User: The target is ribosome hibernation promoting factor from Pelagicoccus, possibly just one domain of it, and the binder is an antibody Fv.

Target: MNRIIISCNHFEITDSIKSFVHMKFRRLFHHYEDMIRIRVELTLDSGKASEKRFQARALIELRGPDIVANAESENAYAALDAIFDKAERQLRHRVRLARHKRERVIHRLRRSARMPRAFRQLLPA

Starting design: VH: QVQLVQSGAEVKKPGASVKLSCKASGYEFTYFGLHWVRQAPGQSLEWLGWIDPEDGKTQYSQKFQDRVTITRDTSARTSYMELSSLRSGDTAVYFCARMEYLPDSKESGYWGKGTLVTVSS VL: DIQMTQSPDSLAVSLGERATINCKSSQSLYSYLFGGYALAWYQQKPGQPPKVLIYWASKRASGVPDRFSASGSGTDFTLTISSLQAADVAVYYCHQSLQKPLTFGQGTKVEIK

Predicted complex (target, then binder):
């Protein structure tokens, strides 16, 4: 099942763009197990200045809140690189926050290790 | 570790058909298109067609469109090229290739070793 | 269809000297999707499949020595080997990927003088 969905507006998707998106964005699945799906949208807007001609959007569907990244650029690859970098940074931040929160829970549980013996047997080492 | 493993050499008579195979490994088969390209002895490279393994969509060279059929089997990670109504001018090495030009050159150009097809009476 | 024409058809160069190959397309190879020119250079040795040297007109592929360089725009492109080595004896092809059918130049055979 393809968990990376690609759409192009106002131009026909090419093999190279499909390959690039798959190769680049598949790496995100390796870093975050709660990821459900990635949607990548690329739009050509010939009415804008050349540096904003391509607009890219990534929607990272997670079990928790989704991540959205947007960027504009003069060419398709640059726009896709930009949304990948933004999405990866947001995912890395999300993982770091989850780890920090888990560490505080473990710390709190260790402080409560002075509770009755039966309850302590449920605590991690 | 990307590999395109092609079927063995073929000898055919004029008027026959040939079906060549190209088995892919070391990457996600449906992420990249496959091209078929031939090279007659002492000649340049000649593009035959292309297939998108995801949906099986094809495009063929106008010169060959009446005689060439490109297919794939996604479970076998294999593309097939069939050329019918063979003639002596079809004697060539037939390559399958992944010819995407990505910004990271680690993913650029992978070619099979080619399959020699000889057409003679 | 986009025609690709190389010159010369063959080239003999002394070891250590510069080899220059030209390629002309019948129409511009500019792609606004890539922000550049859809032109690649291939090297092919006897009995081997082609090997990509240059893509997007000027970008060197991974593992390709820096003595290989390329330039060009529009319809005119050049491959340069700054100091020819024995390992560079091969046939070189230019190739456009702007539109199907994909097309190749007729090839340039590079030999040691």
């Amino acid at each position: 099942m393809n968990r990376i969905i690609i759409s192009c507006n106002h131009f026909e998707i090419t093999d190279s763009i499909k390959s690039f998106v798959h190769m680049k964005f598949r790496r995100l699945f390796h870093h975050y197990e709660d990821m459900i799906r990635i949607r990548v949208e690329l739009t050509l807007d010939s009415g804008k200045a050349s540096e904003k001609r391509f607009q890219a959007r990534a929607l990272i569907e997670l079990r928790g809140p989704d991540i959205v990244a947007n960027a504009e650029s003069e060419n398709a690859y640059a726009a896709l690189d930009a949304i990948f970098d933004k999405a990866e940074r947001q995912l890395r931040h999300r993982v770091r926050l989850a780890r920090h929160k888990r560490e505080r829970v473990i710390h709190r549980l260790r402080r409560s290790a002075r509770m009755p013996r039966a309850f302590r047997q449920l605590l991690p080492a | 570790q990307v590999q395109l493993v092609q079927s063995g050499a073929e000898v055919k008579k004029p008027g026959a058909s040939v079906k060549l195979s190209c088995k892919a490994s070391g990457y996600e088969f449906t992420y990249f298109g496959l091209h078929w390209v031939r090279q007659a002895p002492g000649q340049s490279l000649e593009w035959l067609g292309w297939i998108d393994p995801e949906d099986g969509k094809t495009q063929y060279s106008q010169k060959f469109q009446d005689r060439v059929t490109i297919t794939r089997d996604t479970s076998a990670r294999t593309s097939y090229m069939e050329l019918s109504s063979l003639r002596s001018g079809d004697t060539a090495v037939y390559f399958c290739a992944r010819m995407e030009y990505l910004p990271d050159s680690k993913e650029s150009g992978y070619w099979g070793k080619g399959t020699l097809v000889t057409v003679s009476s | 269809d986009i025609q690709m024409t190389q010159s010369p058809d063959s080239l003999a160069v002394s070891l250590g000297e510069r080899a220059t190959i030209n390629c002309k397309s019948s129409q511009s190879l500019y792609s606004y999707l890539f922000g550049g020119y859809a032109l690649a250079w291939y090297q092919q040795k006897p009995g081997q499949p082609p090997k990509v040297l240059i893509y997007w007109a000027s970008k060197r592929a991974s593992g390709v020595p820096d003595r290989f360089s390329a330039s060009g725009s529009g319809t005119d492109f050049t491959l340069t080997i700054s100091s020819l080595q024995a390992a560079d004896v091969a046939v070189y092809y230019c190739h456009q990927s702007l539109q199907k059918p994909l097309t190749f130049g007729q090839g340039t055979k590079v030999e040691i003088k």

Where is the site?

Advisor: It centres on the target helix carrying Asp15, Lys18, Ser19, Met23 and Arg26, which VH covers. VL reaches an adjoining patch around target Phe11, Phe54, Ala76 and Tyr77. Numbering is sequential along each chain rather than following an antibody scheme. All structures and binding effects here are computed estimates, still to be confirmed by experiment.

User: What does VH Tyr31→Pro do?

Advisor: The modelled interface deteriorates. The tyrosine, in CDR-H1, rests against target His22 and Arg26, and its backbone hydrogen-bonds to Ser19. The mutant cannot be placed reliably, but proline removes the aromatic ring and constrains the backbone, so it may disturb both interactions.

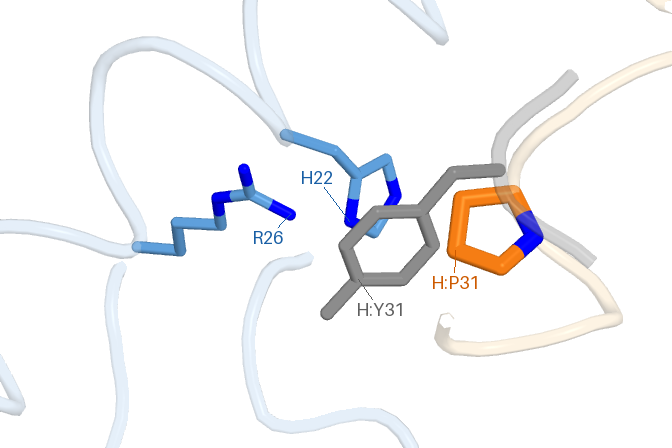
VH Tyr31→Pro is shown beside target His22 and Arg26, with the old side chain gray, the new one orange and target residues blue. Only one of the repeated predictions is pictured each time, with dashes for its possible hydrogen bonds; the discussion ignores those that don't recur across predictions.

User: What about VL Gly35→Lys/Trp56→Glu?

Advisor: This pair makes the modelled interface deteriorate. Gly35 in CDR-L1 only grazes target Asn75, while Trp56 in CDR-L2 lies against Tyr77. No dependable binding geometry emerges for the mutant. Losing the aromatic contact or crowding the loop with lysine could each be responsible.

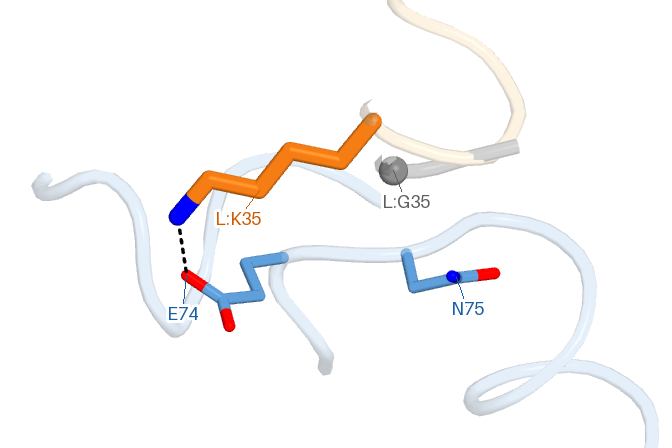
VL Gly35→Lys appears with target Glu74 and Asn75.

User: And VH Phe32→Asp/VL Gly35→His?

Advisor: Again the modelled interface deteriorates, and the new contacts are uncertain. Phe32 in CDR-H1 covers target Ser19 and Met23, a surface probably ill suited to a short, charged aspartate. The histidine also adds bulk near target Asn75, so the blame cannot be assigned.

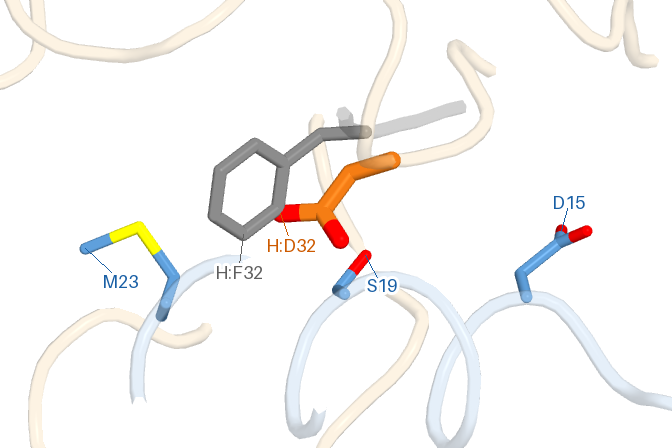
VH Phe32→Asp is laid onto the earlier design's pose, near target Asp15, Ser19 and Met23.

User: How does VH Glu54→Leu/VL Phe34→Leu fare?

Advisor: The modelled interface deteriorates. Glu54 in CDR-H2 forms a salt bridge with target Lys18 and a hydrogen bond to Asn2, which a leucine side chain cannot do. Phe34 in CDR-L1 touches target Ser16 and Tyr77. The mutant has no trustworthy placement, and either change could contribute.

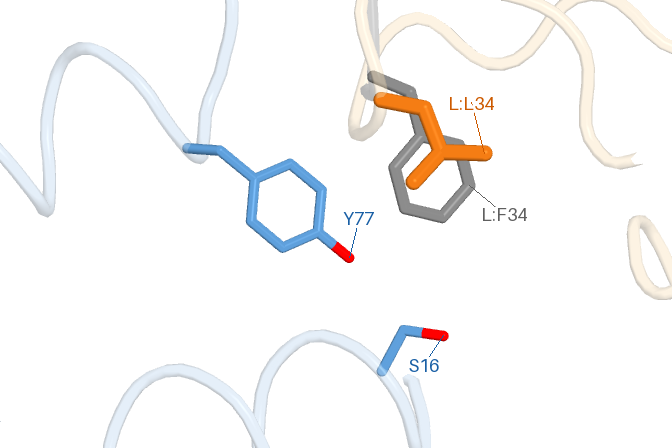
VL Phe34→Leu is drawn with target Ser16 and Tyr77.

User: What happens with VL Phe34→Tyr alone?

Advisor: The modelled interface is essentially unchanged, so the starting design remains the current lead. Tyrosine keeps the contact with target Tyr77 and loses the one with Ser16. Its added hydroxyl finds no hydrogen-bond partner on the target.

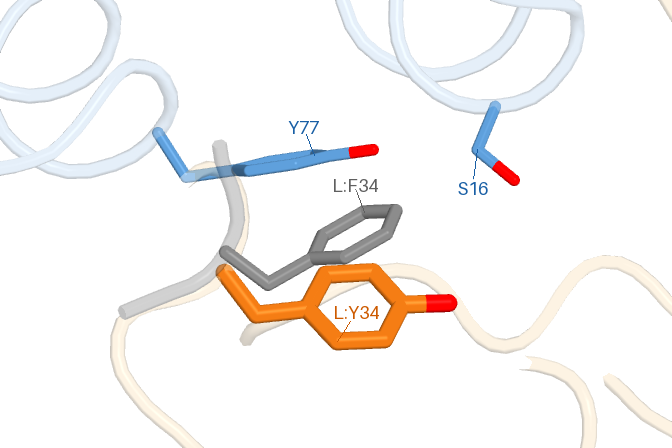
Target Ser16 and Tyr77 are shown around VL Phe34→Tyr.

User: And VH Tyr31→Phe/VL Phe34→Met?

Advisor: The modelled interface improves, and this mutant becomes the current lead. VH Phe31 keeps the backbone hydrogen bond to target Ser19 and the contacts with His22 and Arg26, and adds Met23, a natural partner for a nonpolar ring. VL Met34 holds on to target Tyr77 but loses Ser16. The extra hydrophobic contact may explain the gain, though neither mutation is tested alone.

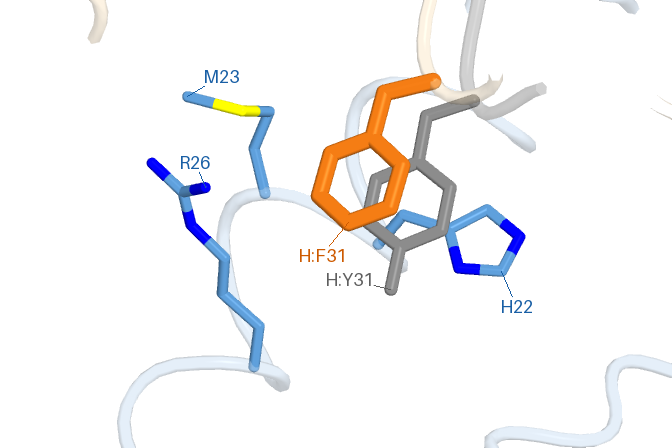
VH Tyr31→Phe appears with target His22, Met23 and Arg26.

User: From there, what does VH Phe32→Asn/VL Tyr32→Asn do?

Advisor: The modelled interface deteriorates sharply. Two rings disappear: the VH one against target Ser19 and Met23, and the VL one against Phe54. The resulting arrangement is unresolved, but small, polar asparagines probably cannot replace that packing.

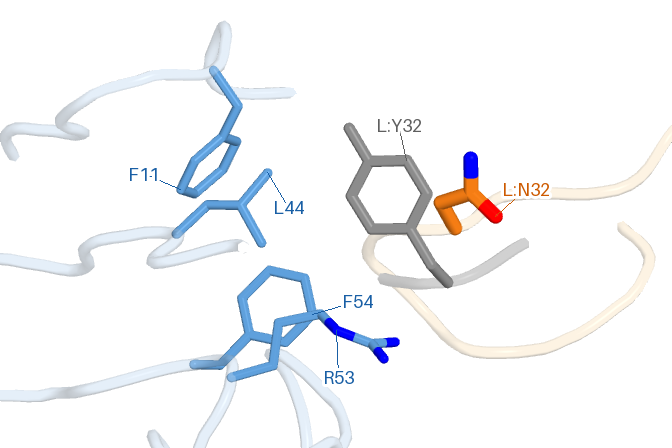
VL Tyr32→Asn is shown with target Phe11, Leu44, Arg53 and Phe54.

User: What about VH Phe32→Asp by itself?

Advisor: That alone makes the modelled interface deteriorate severely, leaving no reliable pose. This isolates VH position 32 as sensitive. The likely cost is losing the ring's cover over target Ser19 and Met23 while putting a charge beside the nonpolar methionine.

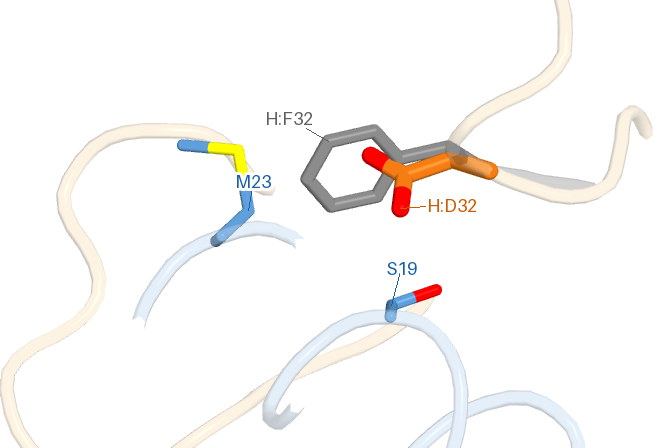
VH Phe32→Asp is superimposed on the earlier design's pose, beside target Ser19 and Met23.

User: And VH Phe32→Tyr/Asp104→Leu?

Advisor: Here too the modelled interface deteriorates greatly, and the mutant's contacts cannot be read with confidence. Tyrosine keeps a ring where phenylalanine meets target Ser19 and Met23, but its hydroxyl might not fit. Leucine removes a CDR-H3 negative charge close to target Asp81, which would ordinarily seem helpful. The two effects cannot be separated.

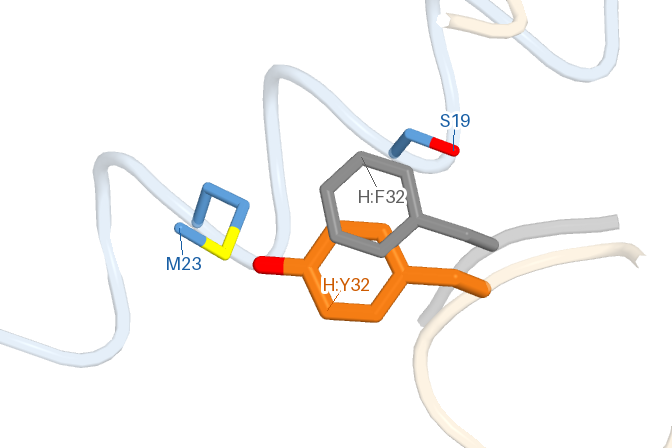
VH Phe32→Tyr is overlaid on the earlier design's pose, with target Ser19 and Met23.

User: What does VH Asp104→Arg give?

Advisor: A large deterioration of the modelled interface, with no convincing placement. Reversing the charge could in principle turn repulsion from target Asp81 into attraction, so that contact does not explain the result. One possibility is that nearby target Lys24 favors an acidic partner.

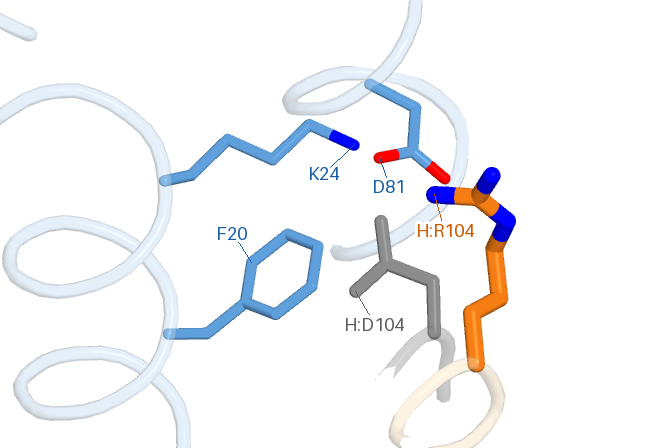
VH Asp104→Arg is set onto the earlier design's pose, among target Phe20, Lys24 and Asp81.

User: How about VH Leu102→Ile/Asp104→Asn?

Advisor: The modelled interface deteriorates steeply. In the current lead, Leu102 of CDR-H3 lies across target Ser16, Ser19 and Phe20, with Asp104 near target Asp81; the mutant's geometry is uncertain. Both mutations roughly preserve size, which suggests that the altered branching, the lost charge or their combination matters.

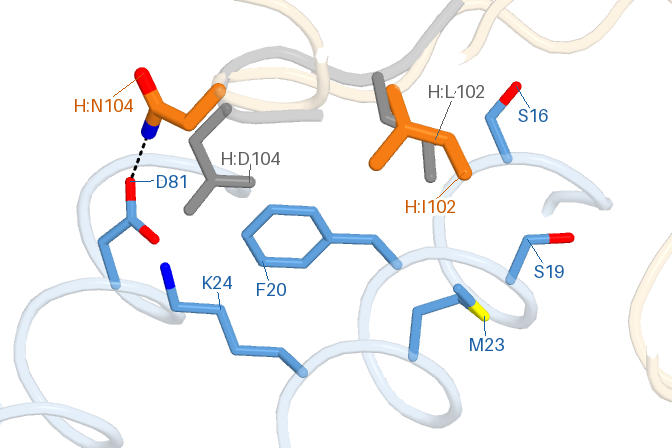
VH Leu102→Ile/Asp104→Asn is drawn with target Ser16, Ser19, Phe20, Met23, Lys24 and Asp81.

User: And VL Tyr32→Asn/Leu33→Phe?

Advisor: With these, the modelled interface deteriorates heavily and no clear binding mode remains. Tyr32 leans on target Phe54. Leu33 nestles among target Phe11, Ile17, Phe54 and Ala76, with a backbone-to-backbone hydrogen bond to Ala76. Phenylalanine may overfill that pocket, but the asparagine, present in another poor mutant, could equally be at fault.

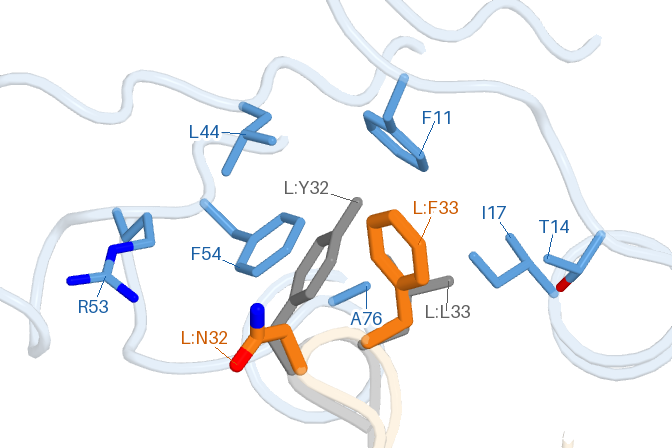
VL Tyr32→Asn/Leu33→Phe appears among target residues including Phe11, Ile17, Phe54 and Ala76.

User: What does VL Ser31→Asp do?

Advisor: The modelled interface improves, and the mutation joins the current lead. Neither residue at this CDR-L1 position makes a lasting target contact. Elsewhere, VL Met34 gains target Ser16, while VH Pro103 loses target Phe20 and VL Trp56 loses target Tyr77. These shifts do not clearly explain the gain; an indirect effect on loop shape is possible.

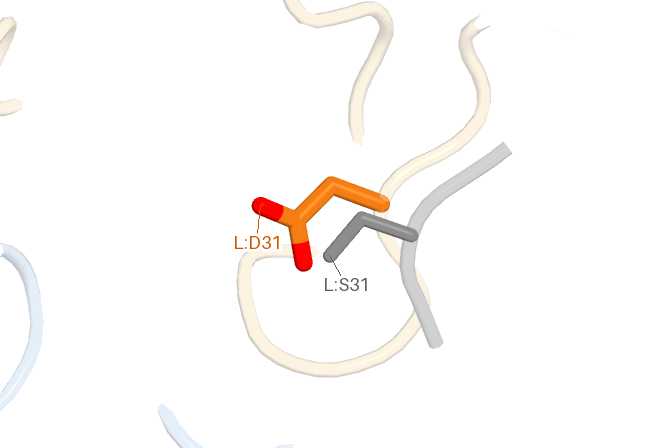
VL Ser31→Asp is shown with no target residue close enough to draw.

User: What about VH Leu102→Ile on its own?

Advisor: The modelled interface holds about level, and the current lead keeps leucine. Isoleucine retains target Ser19 and Phe20 and adds Met23, which VH Glu107 also now touches. VH Asp104 loses both a salt bridge to target Lys24 and its unfavorable closeness to Asp81. This tolerance points toward Asp104→Asn as the trouble in the earlier pair, although the background differs.

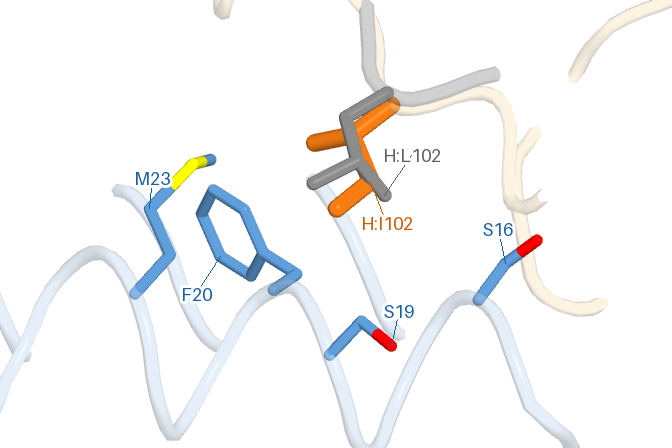
VH Leu102→Ile is shown beside target Ser16, Ser19, Phe20 and Met23.

User: And VL Met34→Val/Gly35→Ser?

Advisor: There is little net change in the modelled interface, so neither mutation is carried forward. Methionine reaches target Ser16, Ile17 and Tyr77, whereas the shorter valine meets only Tyr77. Serine adds hydrogen bonds to target Arg53 and the backbone of Glu74. CDR-H3 contacts also shift, with VH Asp104 losing its bridge to target Lys24. Gains and losses may cancel.

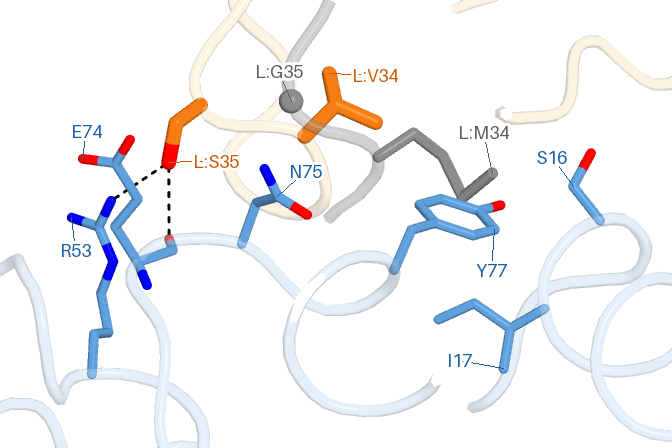
VL Met34→Val/Gly35→Ser appears with target Ser16, Ile17, Arg53, Glu74, Asn75 and Tyr77.

User: How does VH Asp52→Trp fare?

Advisor: It improves the modelled interface and enters the current lead. The CDR-H2 aspartate forms a salt bridge with target Lys18; tryptophan instead lies against both Asp15 and Lys18. VH Glu54 also loses its bridge to that lysine, while VH Phe31 gains target Met1. Broad packing apparently outweighs those charge pairs, and removing an acid near target Asp15 may help.

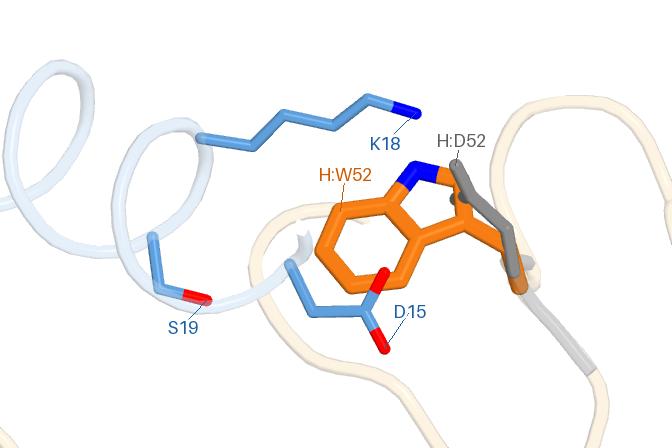
VH Asp52→Trp is drawn with target Asp15, Lys18 and Ser19.

User: What happens with VH Trp52→Lys/Glu100→Asn?

Advisor: The modelled interface deteriorates sharply, so the current lead stands. Lysine gives up the ring's packing and only brushes the like-charged target Lys18. In CDR-H3, Glu100 touches target Asp15 despite their shared charge, while asparagine has no consistent contact. VH Gly33 gains a backbone hydrogen bond to target Asp15 and VH Glu54 regains its salt bridge, but VH Trp50 loses its hydrogen bond to Asp15, and packing on target Met23 and Thr14 thins. Losing tryptophan plausibly contributes, though its share is unknown.

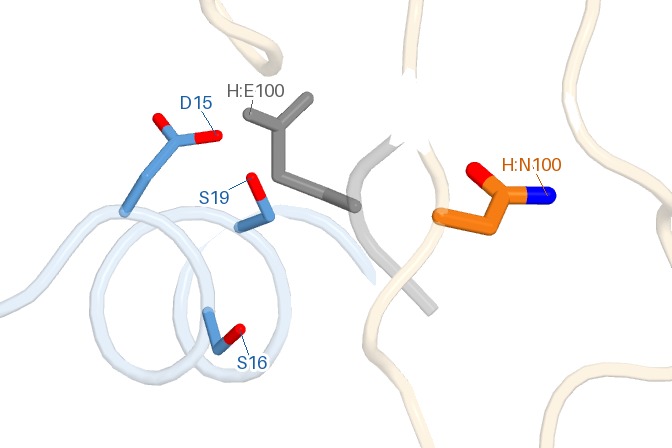
VH Glu100→Asn is shown near target Asp15, Ser16 and Ser19.

User: Which design is best overall?

Advisor: The one carrying VH Tyr31→Phe/Asp52→Trp and VL Ser31→Asp/Phe34→Met. Its modelled interface improves greatly over the start and is predicted with moderate confidence.

Its sequence is: VH: QVQLVQSGAEVKKPGASVKLSCKASGYEFTFFGLHWVRQAPGQSLEWLGWIWPEDGKTQYSQKFQDRVTITRDTSARTSYMELSSLRSGDTAVYFCARMEYLPDSKESGYWGKGTLVTVSS VL: DIQMTQSPDSLAVSLGERATINCKSSQSLYDYLMGGYALAWYQQKPGQPPKVLIYWASKRASGVPDRFSASGSGTDFTLTISSLQAADVAVYYCHQSLQKPLTFGQGTKVEIK

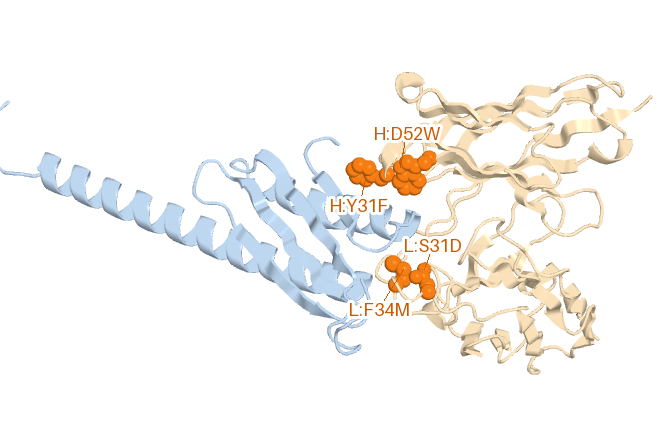
The whole final complex is shown with the target pale blue, the binder pale orange and side chains that differ from the start as orange spheres.

User: So what does this target want from a binder?

Advisor: The predictions favor aromatic and hydrophobic cover along the target helix: VH Phe31 and Phe32 around target Ser19 and Met23, VH Trp50 on Asp15, VH Trp52 across Asp15 and Lys18, and leucine or isoleucine at VH 102 against Phe20. On the adjoining patch, they favor keeping VL Tyr32 and Leu33 by target Phe54. VL 34 is more permissive, with phenylalanine, tyrosine, methionine and valine all reaching target Tyr77.

Charged residues complete the best model: VH Glu28, VH Asp104 and VL Lys100 pair with target Arg26, Lys24 and Asp15, respectively. Aspartate is also favored at VL 31, without a steady contact.

The predictions argue most directly against proline at VH 31, aspartate at VH 32 and arginine at VH 104. More broadly, every mutant replacing VH Phe32, VH Asp104 or VL Tyr32 fares worse, often alongside another mutation, so the predictions favor leaving those three in place.